The surface covered by the binder comprised two helices and an adjoining strand, where lysines and an aspartate bordered a hydrophobic patch. The target was a RelE/StbE-family mRNA interferase toxin from Lactobacillaceae, and the binder was a 123-residue nanobody. All structures and effects on binding were predicted from computer-generated models, and none was measured.

Target sequence: MYNIKTTKLFDKRFANLGKYFLLSNDEIKEATEAIKYSIVELQQNGVLPDEYDDHVLEDEPWTGFNEYHVLDDLLVIYYRVDKKKNLRFTTITTHRELRKGNLD

Starting nanobody: QVQLQESGGGLVQAGGSLRLSCAASERDPNLNVAGWFRQAPGREREFLAQINLLLGTTYYAESVKDRTTISRDNAKNTVYLEMNNLNADDTGIYFCAASTGLNPDSIDDYDYWGQGTQVTVSS

Co-folded model of the target and the binder:
């Protein structure tokens, strides 16, 4: 089992996807379920199915963070604390916001 | 809107146990953490325990962790608090609360609150 922790920014965005992102009601439901499923999968297995395209970012300022897709341009950013199996969920974001280097 | 209702309070003998229930009026998929707090007369509301409804993980206040258990029954939309070896300092109003966050770490992170149930520990 992996230990999951989330930031206040992650929690706020997760609870208010429609406020932060341009999403239809159906997309909000799809993203919510995909995020919940992915967190449970990471807690239990430490890996995601291939369709999430979970990978480690190599560019500053996000070098070493993991990114995966829950919609085409809706991303979850998390990082791993070493071999302690602790995963910290940093934010939900878009490619545009991520390229700007800001988290809020 | 989800409403939280505590039950199971009342008069308890010192050294005894309590078991409180917190029932939600409906299932709300946006509520991700449930917690228990208490308030003694003239004191601030104090955190006791929380449970993540998605992940099943629990967290306890250090002062009560060795005699307290939080649990859930998802089929009943109900969260429980069990506390053993009660003493007079455990007298107060016990509140159930819920958060839309996945990892609340302060009282301000809890968005929904029950009305509270009185627990009185007699010596």
């Amino acid at each position: 089992m992996y230990n999951i922790k989330t930031t206040k920014l992650f929690d706020k965005r997760f609870a208010n996807l429609g406020k932060y992102f341009l999403l239809s009601n159906d997309e909000i439901k799809e993203a919510t379920e995909a995020i919940k499923y992915s967190i449970v999968e990471l807690q239990q297995n430490g890996v995601l199915p291939d369709e999430y395209d979970d990978h480690v970012l190599e560019d500053e300022p996000w070098t070493g963070f993991n990114e995966y897709h829950v919609l085409d341009d809706l991303l979850v950013i998390y990082y791993r604390v070493d071999k302690k199996k602790n995963l910290r969920f940093t934010t939900i974001t878009t490619h545009r916001e991520l390229r700007k280097g800001n988290l809020d | 809107q989800v409403q939280l209702q505590e039950s199971g309070g009342g008069l308890v003998q010192a050294g005894g146990s309590l078991r409180l229930s917190c029932a939600a009026s409906e299932r709300d998929p946006n509520l991700n953490v449930a917690g228990w707090f208490r308030q003694a007369p003239g004191r601030e509301r104090e955190f006791l325990a929380q449970i993540n409804l998605l992940l099943g993980t629990t967290y306890y206040a250090e002062s009560v962790k060795d005699r307290t258990t939080i649990s859930r029954d998802n089929a009943k939309n109900t969260v429980y608090l069990e506390m053993n070896n009660l003493n007079a300092d455990d007298t107060g109003i016990y509140f159930c609360a819920a958060s839309t966050g996945l990892n609340p770490d302060s009282i301000d992170d809890y968005d929904y609150w029950g009305q509270g149930t009185q627990v009185t520990v007699s010596s």

Residues were numbered sequentially along each chain, without an antibody numbering scheme. In the starting model, the binder's CDR1 reached target Lys36, CDR2 lay against Ile4, Lys36, Val40 and Gln43, and CDR3 met Thr6, Lys8, Phe10, Asp11 and Phe14. Each candidate was made by editing the template, meaning the best design so far, and was then compared with it.

The first candidate carried L55F in CDR2. Binder Leu55 had packed against target Ile4 and Gln43, with a backbone hydrogen bond to the latter. Grafting L55F onto the template greatly loosened its predicted grip on the target. No reliable bound arrangement emerged. Phenylalanine is also hydrophobic, so its larger, rigid ring may have been the wrong shape for this site.

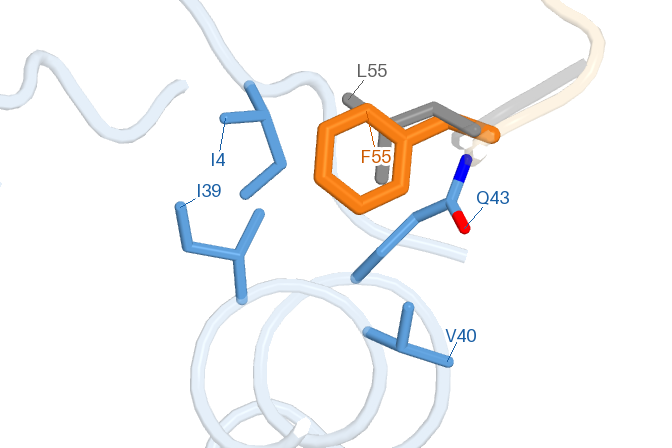
Close-up of L55F, overlaid on the template's pose near target Ile4, Ile39, Val40 and Gln43, with the old side chain gray, the new one orange and target residues blue. Throughout, dashed lines are the polar contacts of just the one model drawn; the text goes by what most predictions agree on, which may be fewer bonds.

T100F, L102R and D109E were combined in CDR3. Binder Thr100 had grazed target Ala15, Leu102 had packed on Thr6, Phe10 and Phe14 with a backbone hydrogen bond to Asp11, and Asp109 had formed a salt bridge with Lys8. Modelled engagement of the target waned sharply, and the binder's position became uncertain. A charged arginine on the aromatic patch was a plausible cause, although the edits were not separated.

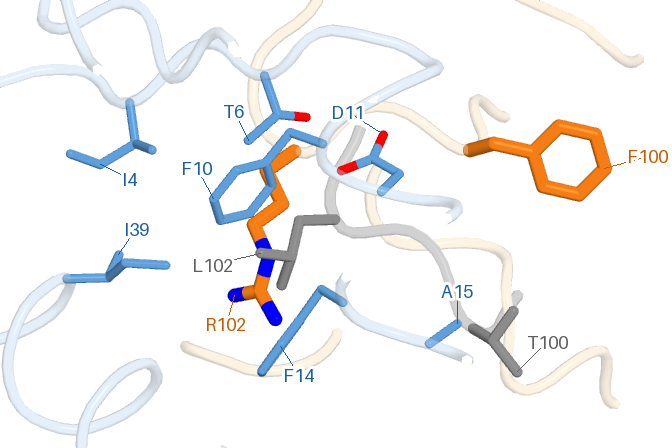
L102R and T100F near target Thr6, Phe10, Asp11, Phe14 and Ala15.

N103K replaced binder Asn103, which had made a backbone hydrogen bond to target Asp11. The predicted effect on binding was strongly downward, with no dependable model of the complex. Although lysine could in principle pair with the aspartate, its long side chain may have lacked room beside the target's strand.

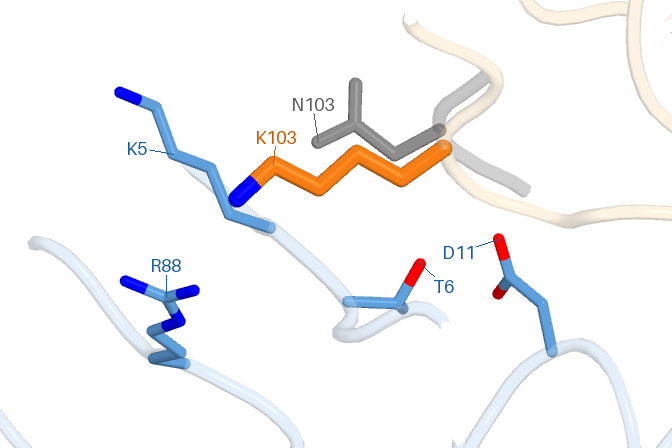
N103K overlaid on the template's pose near target Lys5, Thr6, Asp11 and Arg88.

L55N put a polar amide in place of the binder leucine that lay against target Ile4 and Gln43. Assessed against the template, its computed binding was judged much worse. The model did not settle on a binding mode. Asparagine is close to leucine in size, so this result and that of L55F suggested a need for both nonpolar character and a suitable shape.

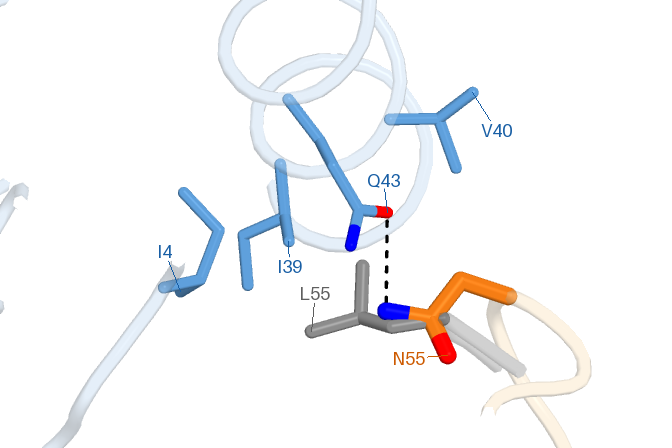
L55N near target Ile4, Ile39, Val40 and Gln43.

D105Q removed the charge of binder Asp105, a salt-bridge partner of target Lys8. The edit weakened predicted binding, and the new contacts could not be assigned reliably. Glutamine can accept hydrogen bonds but cannot balance a lysine's charge, which probably accounted for the loss.

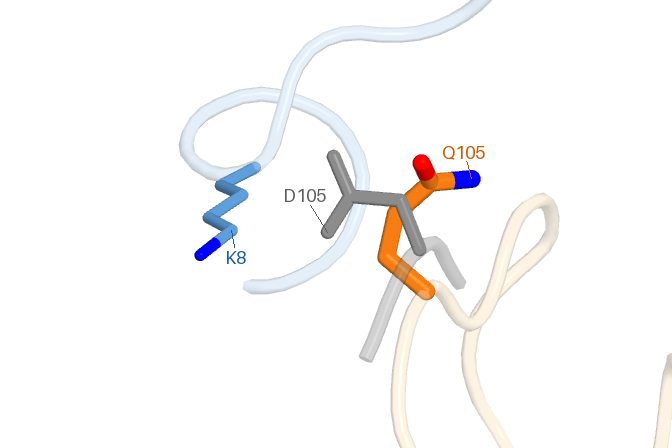
D105Q near target Lys8.

N32D, L55D and N103H together altered all three binder loops. Asn32 had only brushed target Phe14 and Lys36, Leu55 had rested on Ile4 and Gln43, and the Asn103 backbone had bonded to Asp11. Compared with the template, this candidate was predicted to have much lower affinity. It gave no trustworthy bound structure. Aspartate at 55 seemed ill suited to a nonpolar site, but any of the edits could have contributed.

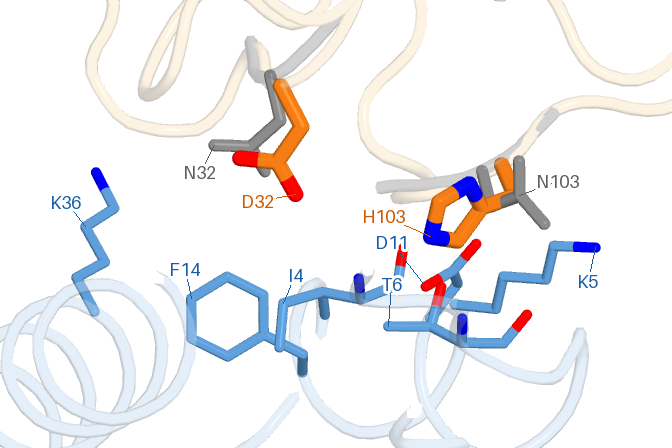
N103H and N32D overlaid on the template's pose near target Thr6, Asp11, Phe14 and Lys36.

N103H was then tested alone, at the binder position whose backbone bonded to target Asp11. Introducing it markedly loosened the modelled hold on the target, again leaving the binder without a well-defined placement. This edit could therefore have sufficed for the preceding result. Like lysine, histidine is larger than asparagine, consistent with a cramped site.

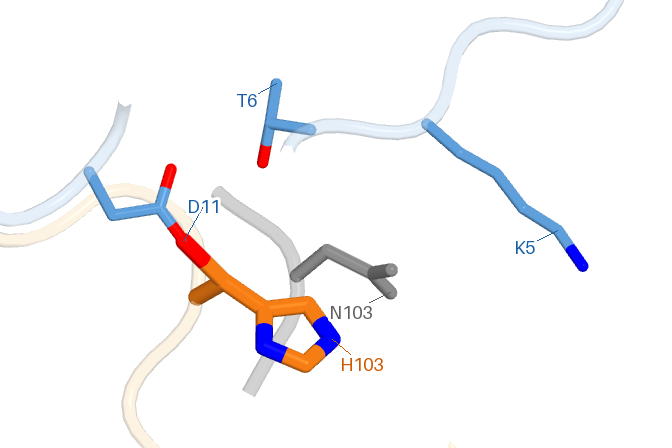
N103H near target Lys5, Thr6 and Asp11.

G101F added a side chain to CDR3 where binder Gly101 had made only glancing contact with target Asp11. Predicted engagement intensified greatly, and this candidate became the template. Phe101 packed against target Asp11 and Lys12. Its ring probably covered helix surface that glycine had left bare, since even charged residues offer nonpolar carbon atoms along their side chains.

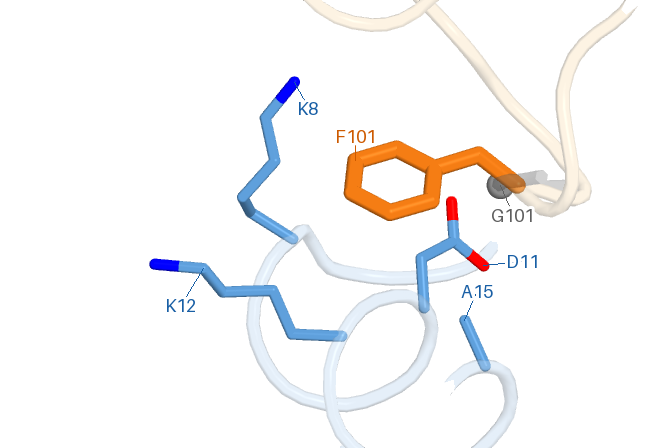
G101F near target Lys8, Asp11, Lys12 and Ala15.

N103S shortened binder Asn103, whose contact had been the backbone hydrogen bond to target Asp11. Computed binding moved strongly upward, and the edit joined G101F in the template. Ser103 kept the bond to Asp11, packed against target Thr6, and hydrogen-bonded to both the side chain and the backbone of that threonine. A small hydroxyl-bearing residue apparently fitted against the strand where lysine and histidine could not.

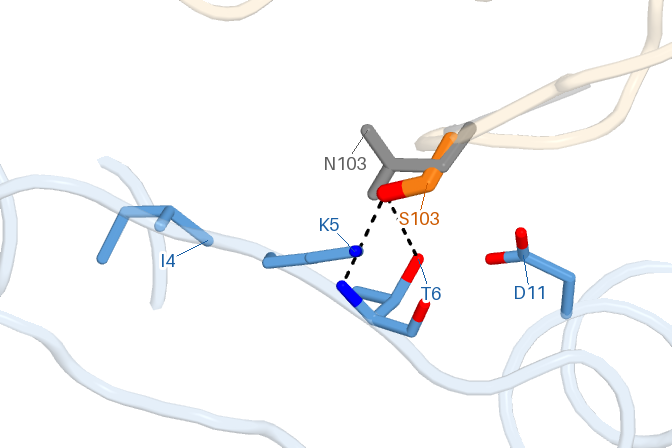
N103S near target Ile4, Lys5, Thr6 and Asp11.

F101W enlarged the ring of binder Phe101, which in the current template lay on target Lys8, Asp11 and Lys12. Its predicted binding was judged worse than the template's. Trp101 retained Lys8 and Asp11 but no longer packed on Lys12, suggesting that the larger ring sat less well along the helix.

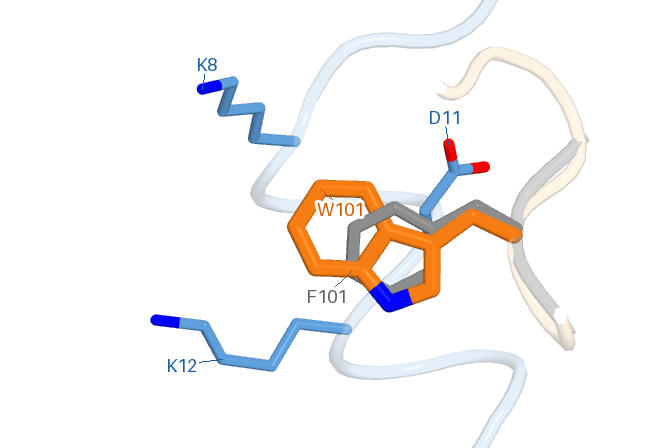
F101W near target Lys8, Asp11 and Lys12.

P29Y changed binder Pro29 in CDR1, which had held target Lys36 through a backbone hydrogen bond. The edit had essentially no effect on modelled binding and was not retained. Tyr29 made the same bond and added no contact. The interaction belonged to the main chain, which probably explained why such different side chains were interchangeable.

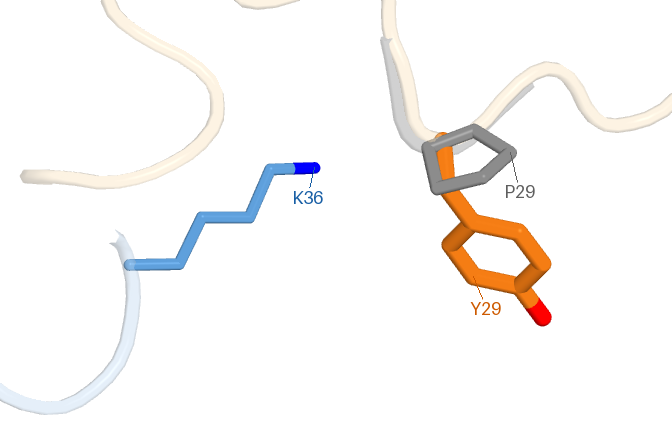
P29Y near target Lys36.

L54Y, L55F and F101L were introduced together. Binder Leu54 had packed on target Lys36 and Val40, Leu55 on Ile4, Ile39 and Gln43, and Phe101 on Lys8, Asp11 and Lys12. Relative to the template, the combination was predicted to reduce affinity severely. No credible bound model was obtained. L55F had been damaging alone in the starting design and may have been so again, leaving the effects of the other edits unknown.

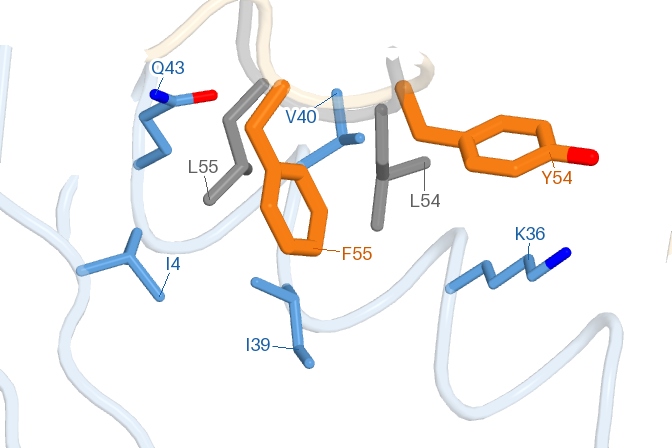
L55F and L54Y near target Ile4, Lys36, Ile39, Val40 and Gln43.

F101R placed a positive charge where the binder's phenylalanine had covered target Lys8, Asp11 and Lys12. Grafting it onto the template loosened the predicted grip. Arg101 packed on Lys8 and Asp11 and formed a salt bridge with Asp11, but its charge lay close to that of Lys8. The bridges from binder Asp105 and Asp109 to Lys8 disappeared, so the new ion pair seemed to cost more than it supplied.

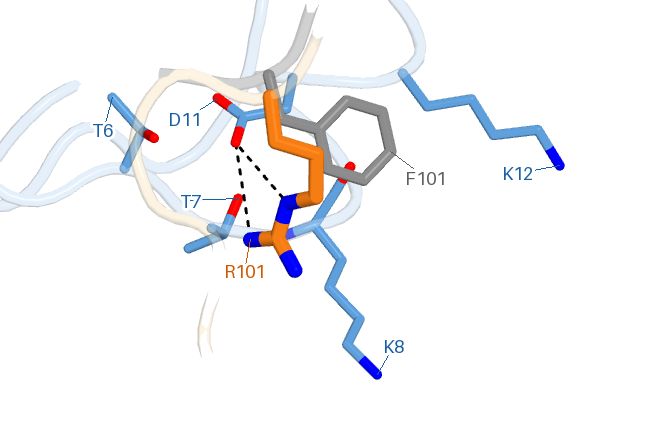
F101R near target Lys8, Asp11 and Lys12.

D105H exchanged binder Asp105, still paired with target Lys8, for a mostly neutral ring. Computed engagement of the target waned. His105 lost the salt bridge and made only marginal contact with target Thr6. Together with D105Q, this pointed to negative charge as the useful property at this position.

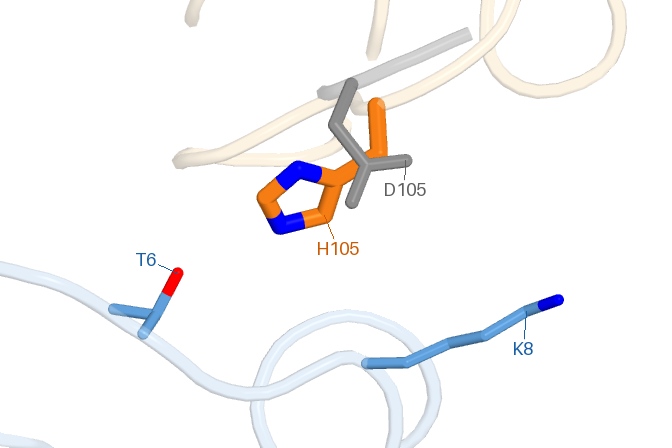
D105H near target Thr6 and Lys8.

T100V, L102N and D109E formed another CDR3 combination. Binder Thr100 had skimmed target Ala15, Leu102 had packed on Thr6 and Phe14 while its backbone bonded to Asp11, and Asp109 had paired with Lys8. Predicted binding fell steeply, and the complex could not be modelled with confidence. As with L102R, a polar residue had replaced leucine on the hydrophobic patch. Both candidates also carried D109E and an edit at 100, however, so the cause remained unresolved.

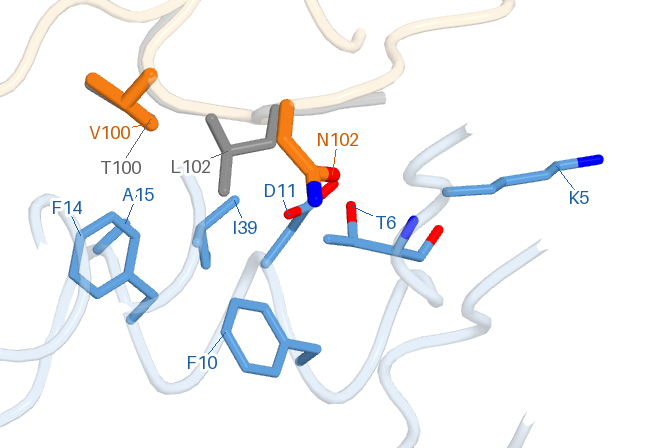
L102N and T100V overlaid on the template's pose near target Thr6, Phe10, Asp11, Phe14 and Ala15.

F101P substituted proline for the binder's aromatic contact with target Lys8, Asp11 and Lys12. Against the template, its modelled binding was judged far worse. Pro101 packed only on Asp11, and binder Ser103 lost its packing on target Thr6. Proline probably covered too little of the helix, and its constrained backbone may have shifted the rest of the loop.

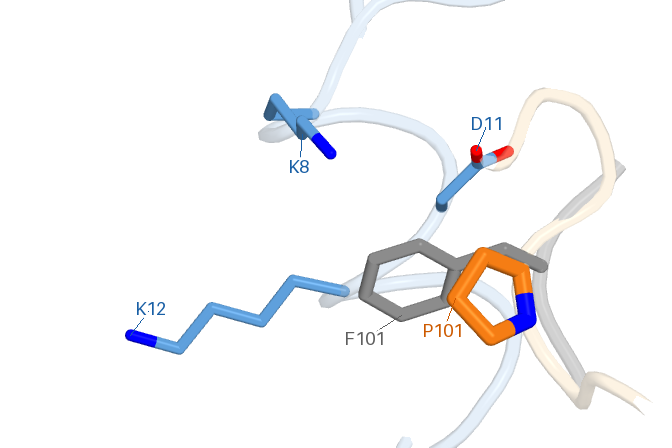
F101P near target Lys8, Asp11 and Lys12.

P29D and N32Y in CDR1 were combined with I107E in CDR3. The backbone of binder Pro29 had bonded to target Lys36, Asn32 had lightly touched Phe14 and Lys36, and Ile107 had made no persistent target contact. The set improved predicted binding and was adopted into the template. Tyr32 packed on Phe14 and Lys36, Asp29 kept the backbone bond, and Glu107 likewise had no stable contact. Elsewhere, binder Leu55 gained packing on target Val40, and Ser103 gained a backbone hydrogen bond to Thr6. The tyrosine ring offered the most visible explanation, but no edit was isolated, and the acidic residues might also have helped near a lysine-rich surface.

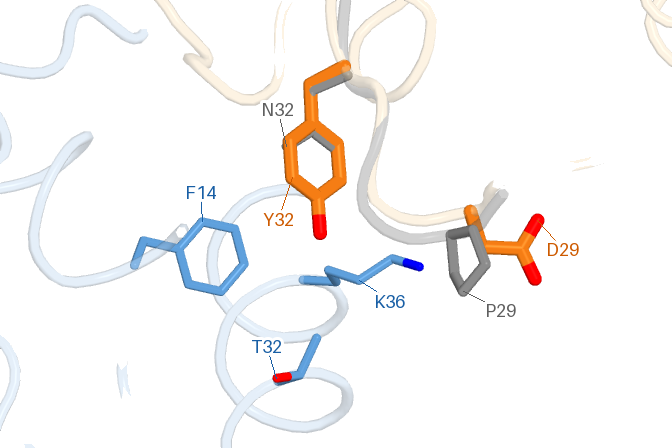
N32Y and P29D near target Phe14, Thr32 and Lys36.

S103P replaced binder Ser103, which had packed on target Thr6 and hydrogen-bonded to Thr6 and Asp11. Compared with the template, the edit was predicted to reduce affinity drastically, and no convincing bound arrangement remained. Proline lacks both the hydroxyl and the backbone amide hydrogen, so it probably could not sustain serine's hydrogen bonds despite its modest size.

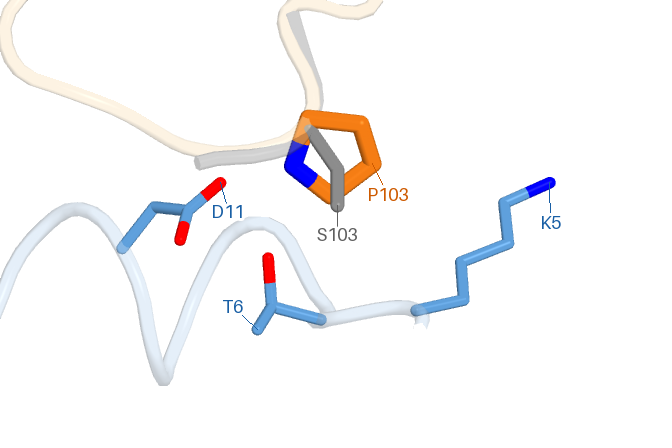
S103P overlaid on the template's pose near target Lys5, Thr6 and Asp11.

The best design overall carried P29D, N32Y, G101F, N103S and I107E. Its interface was modelled with confidence, and it was predicted to bind far better than the starting nanobody.

Final sequence: QVQLQESGGGLVQAGGSLRLSCAASERDDNLYVAGWFRQAPGREREFLAQINLLLGTTYYAESVKDRTTISRDNAKNTVYLEMNNLNADDTGIYFCAASTFLSPDSEDDYDYWGQGTQVTVSS

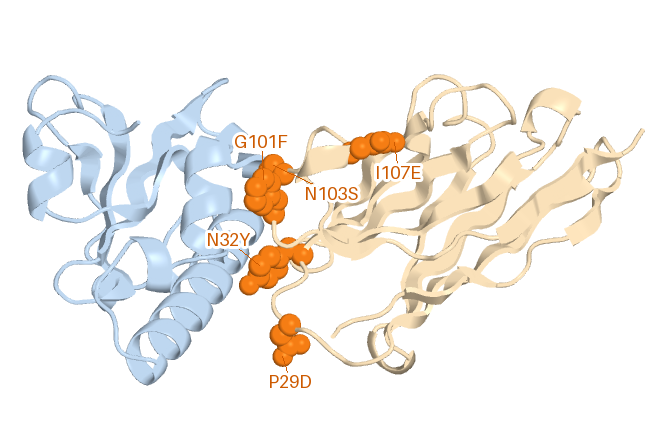
The whole final complex, with the target pale blue, the binder pale orange and side chains that differ from the start shown as orange spheres.

Overall, the predictions favored a binder that covered the target's nonpolar surfaces with well-fitting side chains and met its Lys8 with negative charge. In CDR3, they favored phenylalanine at 101 against target Asp11 and Lys12, a small hydrogen-bonding serine at 103 against Thr6 and Asp11, and aspartate at 105 beside Lys8. In CDR2, they favored leucine at 55 against Ile4, Ile39, Val40 and Gln43. Binder Leu54, Leu102 and Asp109 also carried the interface, as did Tyr32 on target Phe14 and Lys36, but these positions were varied only in combinations, so their requirements were less certain. Position 29 bonded through its backbone and appeared tolerant of different side chains. The predictions argued against aromatic or polar replacements at 55, bulky residues at 103, proline at 101 or 103, tryptophan or a positive charge at 101, and loss of the negative charge at 105.